Interviewer: How does an antibody grip a site that mixes charged arginines, histidines and an aspartate with small nonpolar patches? That is the problem posed by this OB-fold nucleic acid binding domain-containing protein from Dermacoccus.

The target sequence is: MNLVSSSTRTAAATGAASRTPERPFVPSLASEWIGEQAEHVRVPVEIVAITDMGHRIQRYLVRQIGTHNLLEWSSARRYGFRVGDRVKLSGRVQAHIRRDDVCITTLHECFNPLRMT

The starting antibody Fv is: VH: EVQLVESGGGLVQPGRSLRLSCTASGFTLSSYGMDWVRQAPGKGLEWVAEIMYFDGELHTEYAESVKGRFTISRDDSKSIVYLQMNSLRTEDTALYYCTRVSRLYHDGDTYYGMDVWGKGTTVTVSS VL: DIQMTQSPSSVSASVGDRVTITCRASQSVSDFLNWYQQKPGKAPKLLIYKANVLHSGVPSRFSGSGSGTDFTLTISSLQPEDFASYFCQQDFSDSYTFGGGTKVEME

The two are predicted to dock like this:
């Protein structure tokens, strides 16, 4: 809550409350960034967390299947995905970030996420 | 400086159509969500519709009471938001406000609220 | 839709009084709850967003609290310009809903 005064509440409370009580996901420190900035990627992923950001926007934390690598994207479109769903995800690499020392590749301009069986 | 001006309201019979316009100035329209909110005489506020860009895509949403009858749209080159209202009913009678929604921030941290309101335009649907 | 129930529907108060208005959601809206002030004949003004963050220019006598389903707007010492109607509004779900409003009027 980056622009607000004291008493700021972070967005973490929203997503964690909707998905967290049963089995919190613990990101792996073995996660590595993938791709280069602006590169289009299409990767098979498993959804590991969904955070409600308000205004119908959801943020998806995903793990590249067969690896520890984490990616993240947000969308205002309702796909109906759940934690554990496997999805073929297309998007453009936005940034390589670290969150609590874990490498995360953020994507934007994501399209046509297809549920895998 | 930042201003929203609604127009296009009037008196119409049930079943007819009107198009409202909201002219925006002092900010880049495409950077914000834009909403319509209505207020029936002596009553509270009711959200009607929203149009916004998110991640390069245009998204629209409607209150259930108007879904299928109303269409929100925007012309960024003219800085205008429209509300096309078809099949009007007497319960659509209200003062219609155009509103701006606070800008979304990077990494999904969001700061909301309708931070700019126009003065509204009156729609009366009566036989 | 998420129903927003405000109480009381009206309150009579004097300048200097502490005024508390409550808003209850029919299901959790996390902290995605806004408060607006509306004076007669005028458009609403944003007071508080994200449950407890004061909008720019809002006097510090206004404060918000709560999360989940129960929210409160407090005016710590009512001023003459605070006689108005107040509305809560959730922006968590697909459909943004307002509470029915609370009119704060001079005793």
């Amino acid at each position: 809550m980056n622009l607000v005064s004291s008493s700021t509440r972070t967005a973490a409370a929203t997503g964690a409350a909707s998905r967290t009580p049963e089995r919190p996901f613990v990101p792996s420190l073995a996660s590595e960034w993938i791709g280069e900035q602006a590169e289009h990627v299409r990767v098979p992923v498993e959804i590991v967390a969904i955070t409600d950001m308000g205004h119908r926007i959801q943020r998806y934390l995903v793990r590249q299947i067969g690896t520890h690598n984490l990616l993240e994207w947000s969308s205002a479109r309702r796909y109906g995905f759940r934690v554990g769903d496997r999805v073929k995800l297309s998007g453009r690499v936005q940034a390589h970030i670290r969150r609590d020392d874990v490498c995360i590749t953020t994507l934007h301009e994501c399209f046509n996420p297809l549920r895998m069986t | 400086e930042v201003q929203l001006v609604e127009s296009g309201g009037g008196l119409v019979q049930p079943g007819r159509s009107l198009r409202l316009s909201c002219t925006a100035s002092g900010f880049t329209l495409s950077s914000y969500g834009m909403d319509w909110v209505r207020q029936a005489p002596g009553k509270g506020l009711e959200w009607v519709a929203e149009i916004m860009y998110f991640d390069g895509e245009l998204h629209t949403e409607y209150a259930e009471s108007v879904k299928g009858r109303f269409t929100i749209s925007r012309d960024d080159s003219k800085s205008i938001v429209y509300l096309q209202m078809n099949s009007l009913r007497t319960e659509d009678t209200a003062l219609y406000y155009c509103t701006r929604v606070s800008r979304l921030y990077h990494d999904g941290d969001t700061y909301y609220g309708m931070d700019v309101w126009g003065k509204g335009t009156t729609v009366t649907v009566s036989s | 839709d998420i129903q927003m129930t405000q109480s009381p529907s009206s309150v009579s108060a004097s300048v200097g009084d502490r005024v508390t208005i409550t808003c209850r959601a029919s299901q959790s809206v996390s902290d995605f709850l806004n408060w607006y002030q509306q004076k007669p004949g005028k458009a609403p003004k944003l007071l508080i967003y994200k449950a407890n963050v004061l909008h720019s220019g809002v006097p510090s006598r206004f404060s918000g609290s709560g999360s989940g389903t129960d929210f409160t707007l407090t005016i710590s010492s009512l001023q003459p310009e605070d006689f108005a109607s107040y509305f809560c509004q959730q922006d968590f779900s697909d459909s943004y809903t307002f509470g029915g409003g609370t009119k704060v009027e001079m005793e």

Designer: The structures and binding effects here, however plausible, are computed rather than measured. HC and LC mark the binder's heavy and light chains, and numbering is sequential along each chain.

Interviewer: The first variant has HC D to Y at position 55 and HC Y to L at position 112. In CDR-H2, D55 rests against target H108 and hydrogen-bonds to the backbone of target E109. In CDR-H3, Y112 lies against target H55. What are these edits likely to do to binding?

Designer: They're predicted to diminish it. No reliable pose emerges, so I can only infer that one or both of the original side chains help seat the binder.

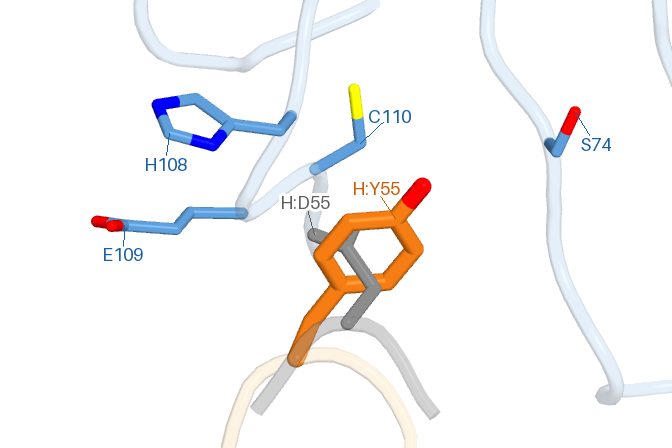
HC D to Y at position 55 is overlaid on the earlier pose, with the old side chain gray, the new one orange, and target residues including H108 and E109 blue. Only one of the repeated predictions is pictured each time, with dashes for its possible hydrogen bonds; the text follows the consensus of the predictions, so the two can differ.

Interviewer: Take HC F to W at position 54 with HC Y to L at position 105. F54, in CDR-H2, nestles against target I57, S74, S75 and A76, while Y105, in CDR-H3, has no steady contact. Is this bad news for binding?

Designer: Yes, the prediction is bad news, with no dependable pose. Tryptophan may be too bulky for that patch, though the edits can't be separated.

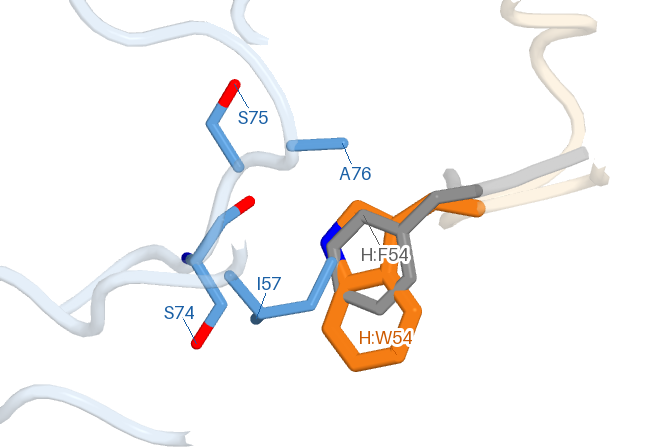
HC F to W at position 54 is shown with target I57, S74, S75 and A76.

Interviewer: HC Y111, in CDR-H3, also lacks a steady partner. Should Y to L at position 111 be avoided?

Designer: Not necessarily; it's predicted to be neutral. The pose shifts, the leucine meets target H55 and I57, and HC E57 reaches target F111. These added contacts bring no clear gain, so the edit isn't kept.

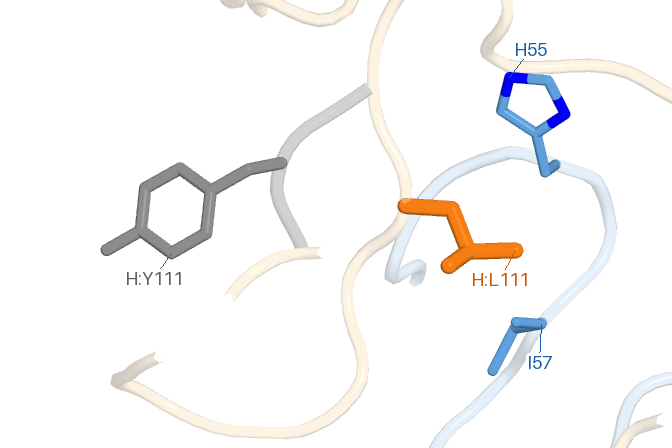
HC Y to L at position 111 appears by target H55 and I57, with the old binder overlaid on the new pose.

Interviewer: Does HC F to I at position 54, replacing the ring against target I57 and S74 through A76, weaken or strengthen binding?

Designer: It weakens predicted binding and leaves the pose uncertain. This edit stands alone, which suggests that a branched side chain can't replace the flat ring.

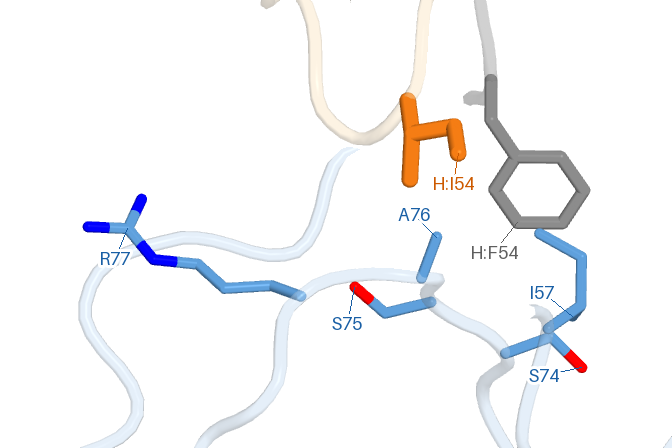
HC F to I at position 54 is shown with target I57 and S74 through R77.

Interviewer: Consider HC D to N at position 55, beside target H108 and E109, with LC D to S at position 31, a CDR-L1 site without steady contact. What's the likely effect?

Designer: Predicted binding is weaker, with no trustworthy pose. Each edit removes a negative charge, which may matter against an arginine-rich site.

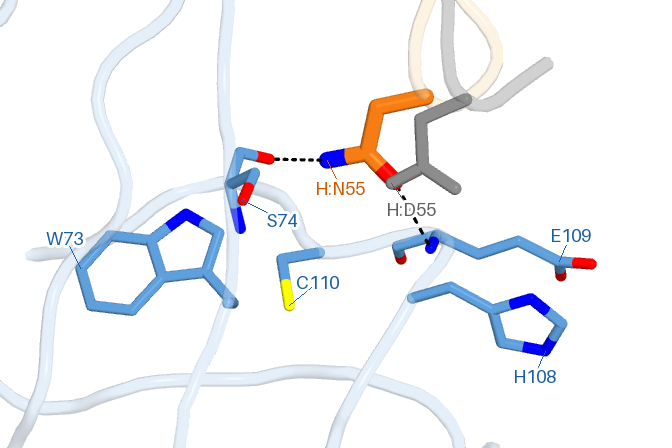
HC D to N at position 55 is shown near target S74, H108 and E109.

Interviewer: Next come HC G to Y at position 108 and LC D to K at position 94. G108, in CDR-H3, grazes target M53. D94, in CDR-L3, leans on target R56 and forms a salt bridge with target R78. Bad news?

Designer: Yes, as modelled, and the pose is unresolved. Lysine could repel those arginines, and tyrosine could crowd or stiffen the heavy-chain loop.

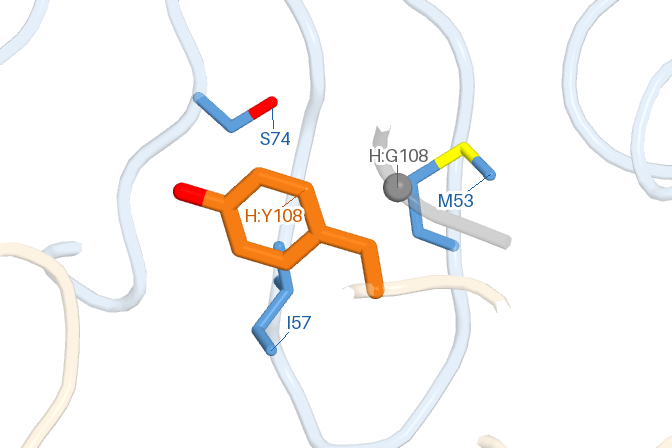
HC G to Y at position 108 is overlaid on the earlier pose near target M53, I57 and S74.

Interviewer: HC D to N at position 55 returns, again by target H108 and E109, now with HC Y to W at position 111, which has no steady contact. Should this pair be avoided?

Designer: Yes, predicted binding drops, without a clear pose. Every variant replacing HC D55 fares worse, hinting that the aspartate matters, but each carries a second edit.

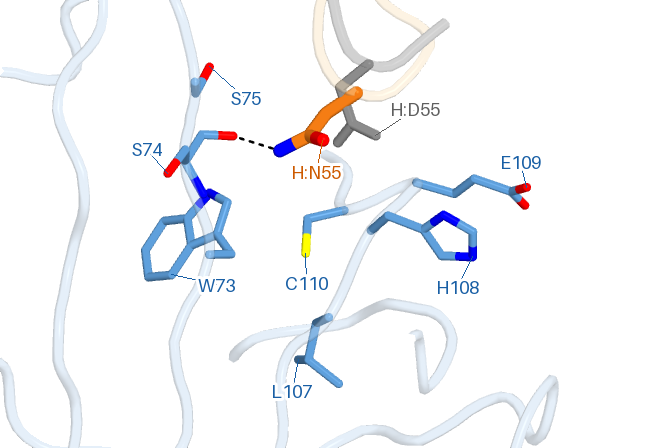
HC D to N at position 55 is shown among target W73 through S75 and L107 through C110.

Interviewer: What about HC E to S at position 50 with LC Y to S at position 96? E50, in CDR-H2, and Y96, in CDR-L3, both touch and hydrogen-bond to target H55. Target R56 makes a salt bridge with the glutamate and a hydrogen bond with the tyrosine. Weaker or stronger?

Designer: Weaker, by prediction, with no settled pose. Serines are probably too short to reach those partners, and the negative charge is gone.

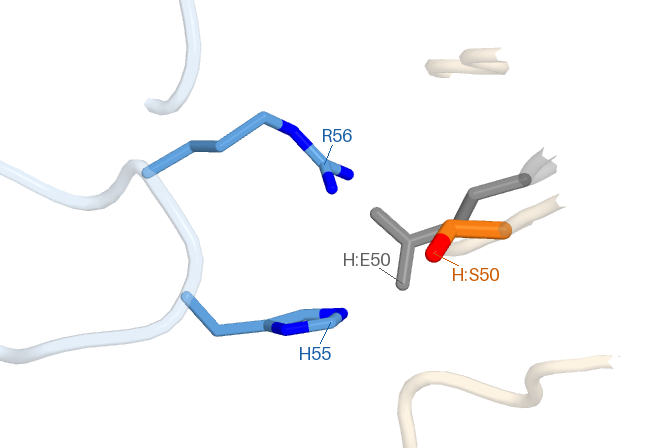
HC E to S at position 50 is shown with target H55 and R56.

Interviewer: Now HC D to L at position 109 joins LC D to T at position 91. D109, in CDR-H3, brushes target M53, and D91, in CDR-L3, hydrogen-bonds backbone to backbone with target H55. What's likely to happen?

Designer: Binding is expected to fall, and no firm pose emerges. Threonine could keep a backbone bond, so the contacts alone don't explain this.

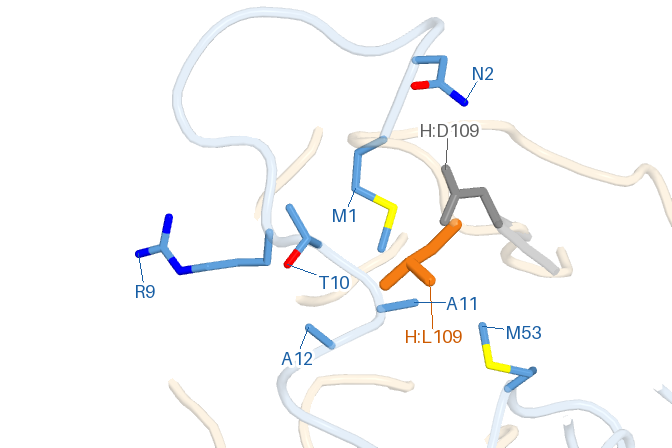
HC D to L at position 109 is overlaid on the earlier pose near target R9 and M53.

Interviewer: Is it bad news to combine HC F to I at position 54 with LC Y to L at position 96? One ring covers the patch around target I57, and the other bonds to target H55 and R56.

Designer: Yes, expected binding declines, and the pose is uncertain. The HC edit is unfavorable by itself, so this says little about the leucine.

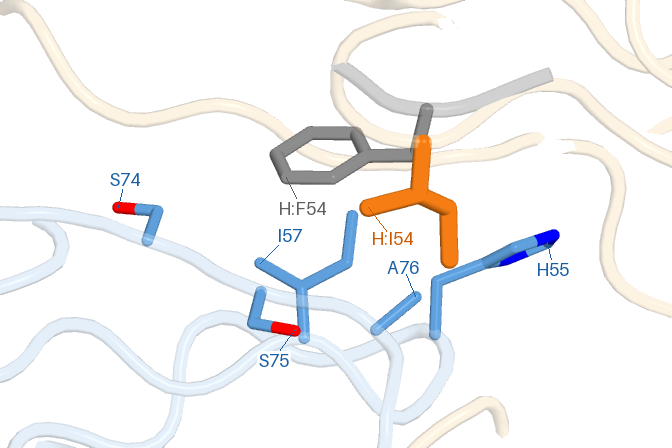
HC F to I at position 54 is overlaid on the earlier pose near target H55, I57 and A76.

Interviewer: Should we avoid HC E to H at position 50 with HC H to N at position 106? E50 holds target H55 and R56, while H106, in CDR-H3, has no steady partner.

Designer: Yes, computed binding drops, with no reliable pose. Losing the salt bridge to target R56 would fit both replacements of HC E50, though neither is isolated.

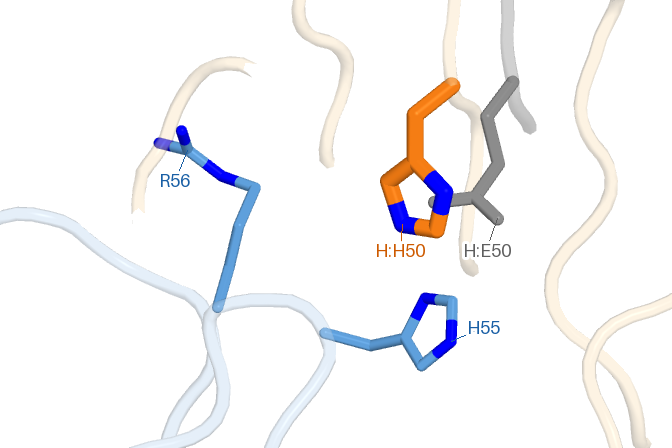
HC E to H at position 50 is shown with target H55 and R56.

Interviewer: Does HC F to L at position 54 alone, against target I57 and S74 through A76, weaken or strengthen binding?

Designer: It's predicted to weaken it, again without a dependable pose. Leucine and isoleucine both fall short, as does the tryptophan variant, so the patch probably suits phenylalanine's particular size and flatness.

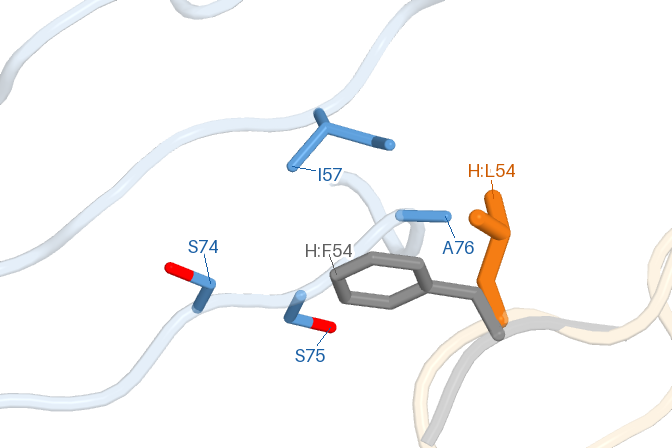
HC F to L at position 54 is shown with target I57, S74, S75 and A76.

Interviewer: What's LC Y to N at position 96 likely to do alone, given the tyrosine's bonds to target H55 and R56?

Designer: It's expected to diminish binding. The pose is unresolved, but a small polar side chain may fill this space poorly. The starting design remains the current lead.

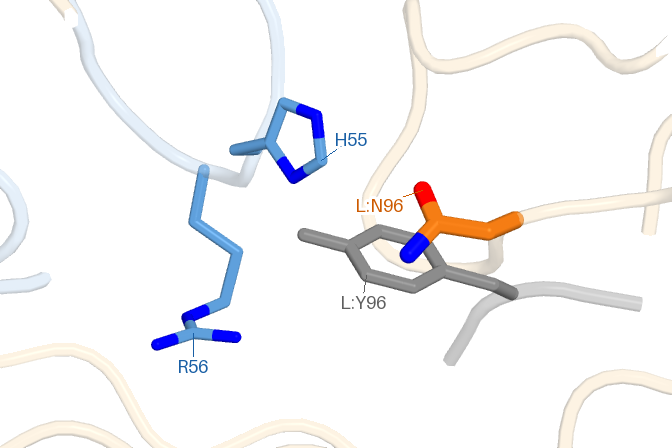
LC Y to N at position 96 is shown with target H55 and R56.

Interviewer: Take HC Y to I at position 105, which has no steady contact, with LC Y to L at position 96, the partner of target H55 and R56. Is that bad news?

Designer: No, it's very good news: predicted binding is far better, and this becomes the current lead. The isoleucine has no steady contact, and the leucine only grazes target H55. The pose shifts, and HC V101 leaves that histidine. Target R9 gains a hydrogen bond from HC Y111, a salt bridge from LC D31 and contact with LC F32.

The gain may come from this repositioning, but neither edit can take sole credit. Given the serine and asparagine variants, nonpolar bulk at LC position 96 may matter more than hydrogen bonding. The earlier leucine variant was probably held back by losing HC F54.

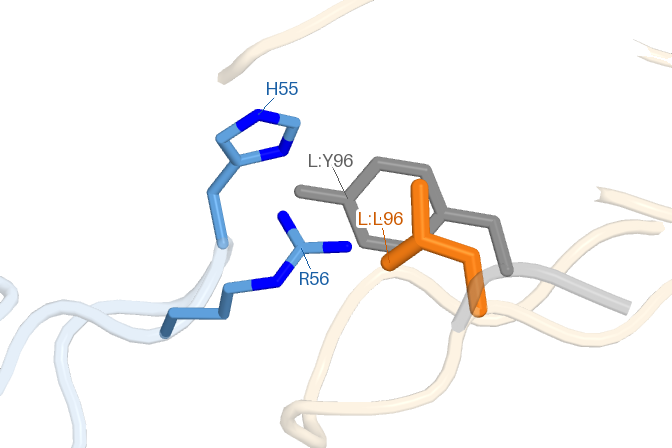
LC Y to L at position 96 is shown with target H55 and R56.

Interviewer: In the current lead, LC D94 touches target R56 and R78, with a backbone hydrogen bond to the former and a salt bridge to the latter. Should D to E at position 94 be avoided?

Designer: No, it boosts predicted binding and is carried forward. Glutamate still touches both arginines and keeps the salt bridge, though the backbone bond isn't seen here. Its extra length may place the charge more comfortably.

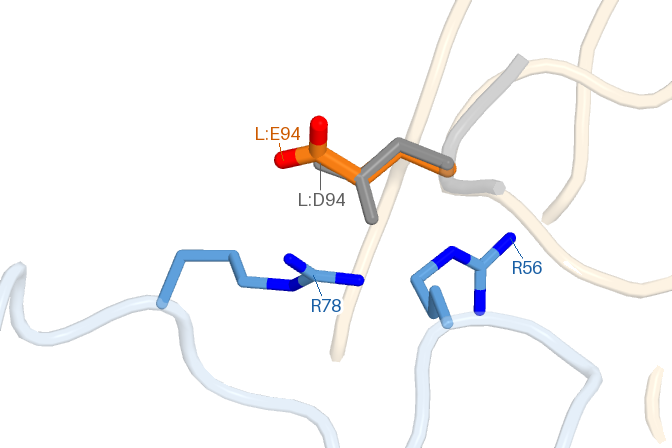
LC D to E at position 94 is shown with target R56 and R78.

Interviewer: Also in CDR-L3, take LC F to R at position 92 and LC S to G at position 93. F92 rests on target D52, and S93 skims target H55 and R56. Does the pair weaken or strengthen binding?

Designer: It strengthens modelled binding, and both edits join the current lead. Arginine keeps the contact with target D52 and adds a salt bridge. Glycine just brushes target R56, and LC E94 stops resting against that residue. The new charge pair is a plausible cause, although glycine's flexibility may contribute.

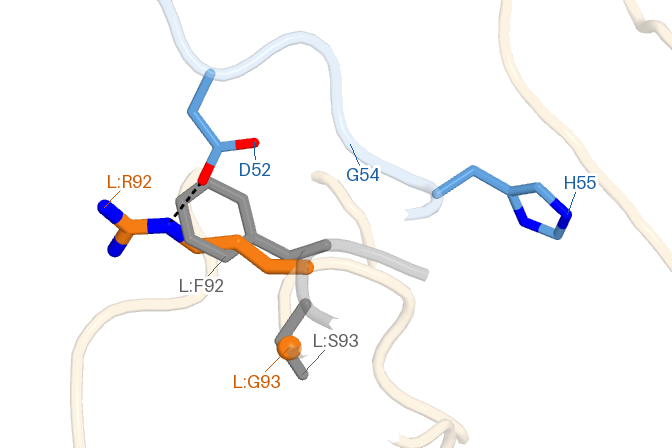
LC F to R at position 92 and S to G at position 93 are shown with target D52, G54 and H55.

Interviewer: Consider HC H to M at position 59 with LC F to I at position 32. H59, in CDR-H2, lies against target A76 and R77. F32, in CDR-L1, covers target D52, M53 and G54. What's the likely effect?

Designer: Binding is predicted to weaken, so neither is kept. The pose shifts, and methionine retains the histidine's partners, but isoleucine only skims target R19, M53 and G54. Losing the ring's broad contact is the likelier cause, though it isn't isolated.

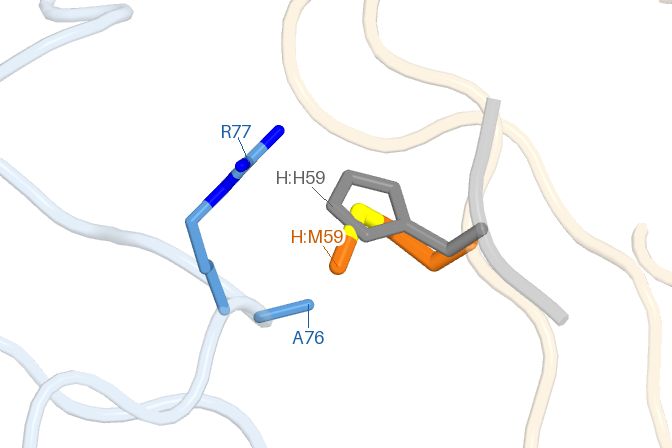
HC H to M at position 59 is shown with target A76 and R77.

Interviewer: Which design ranks best overall?

Designer: The one carrying HC I105 with LC R92, G93, E94 and L96. Its predicted binding is far better than the starting design's, with moderate confidence in the interface. The contacts with target R9 don't persist in its model.

Its sequence is: VH: EVQLVESGGGLVQPGRSLRLSCTASGFTLSSYGMDWVRQAPGKGLEWVAEIMYFDGELHTEYAESVKGRFTISRDDSKSIVYLQMNSLRTEDTALYYCTRVSRLIHDGDTYYGMDVWGKGTTVTVSS VL: DIQMTQSPSSVSASVGDRVTITCRASQSVSDFLNWYQQKPGKAPKLLIYKANVLHSGVPSRFSGSGSGTDFTLTISSLQPEDFASYFCQQDRGESLTFGGGTKVEME

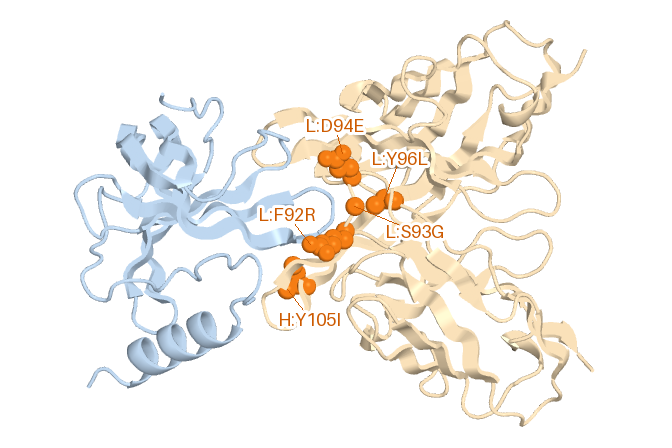
The whole final complex shows the target in pale blue, the binder in pale orange, and side chains that differ from the start as orange spheres.

Interviewer: So what does this target want from a binder?

Designer: The predictions favor acids facing its arginines: HC E50 at target R56, HC E57 at target R77, and LC E94 with framework HC E61 at target R78. They also favor LC R92 opposite target D52, alongside LC G93. Target H55 sits among HC E50, M52 and Y112 and LC D91, while HC D55 bonds to the backbone of target E109.

Flat rings suit the uncharged patches, most clearly HC F54 and more tentatively LC F32. Leucine is favored at LC position 96 in company with HC I105. The predictions argue against aliphatic replacements for HC F54 and small polar residues at LC position 96. Less certainly, since those edits come in pairs, they argue against removing the acids at HC positions 50 and 55 or reversing the charge at LC position 94.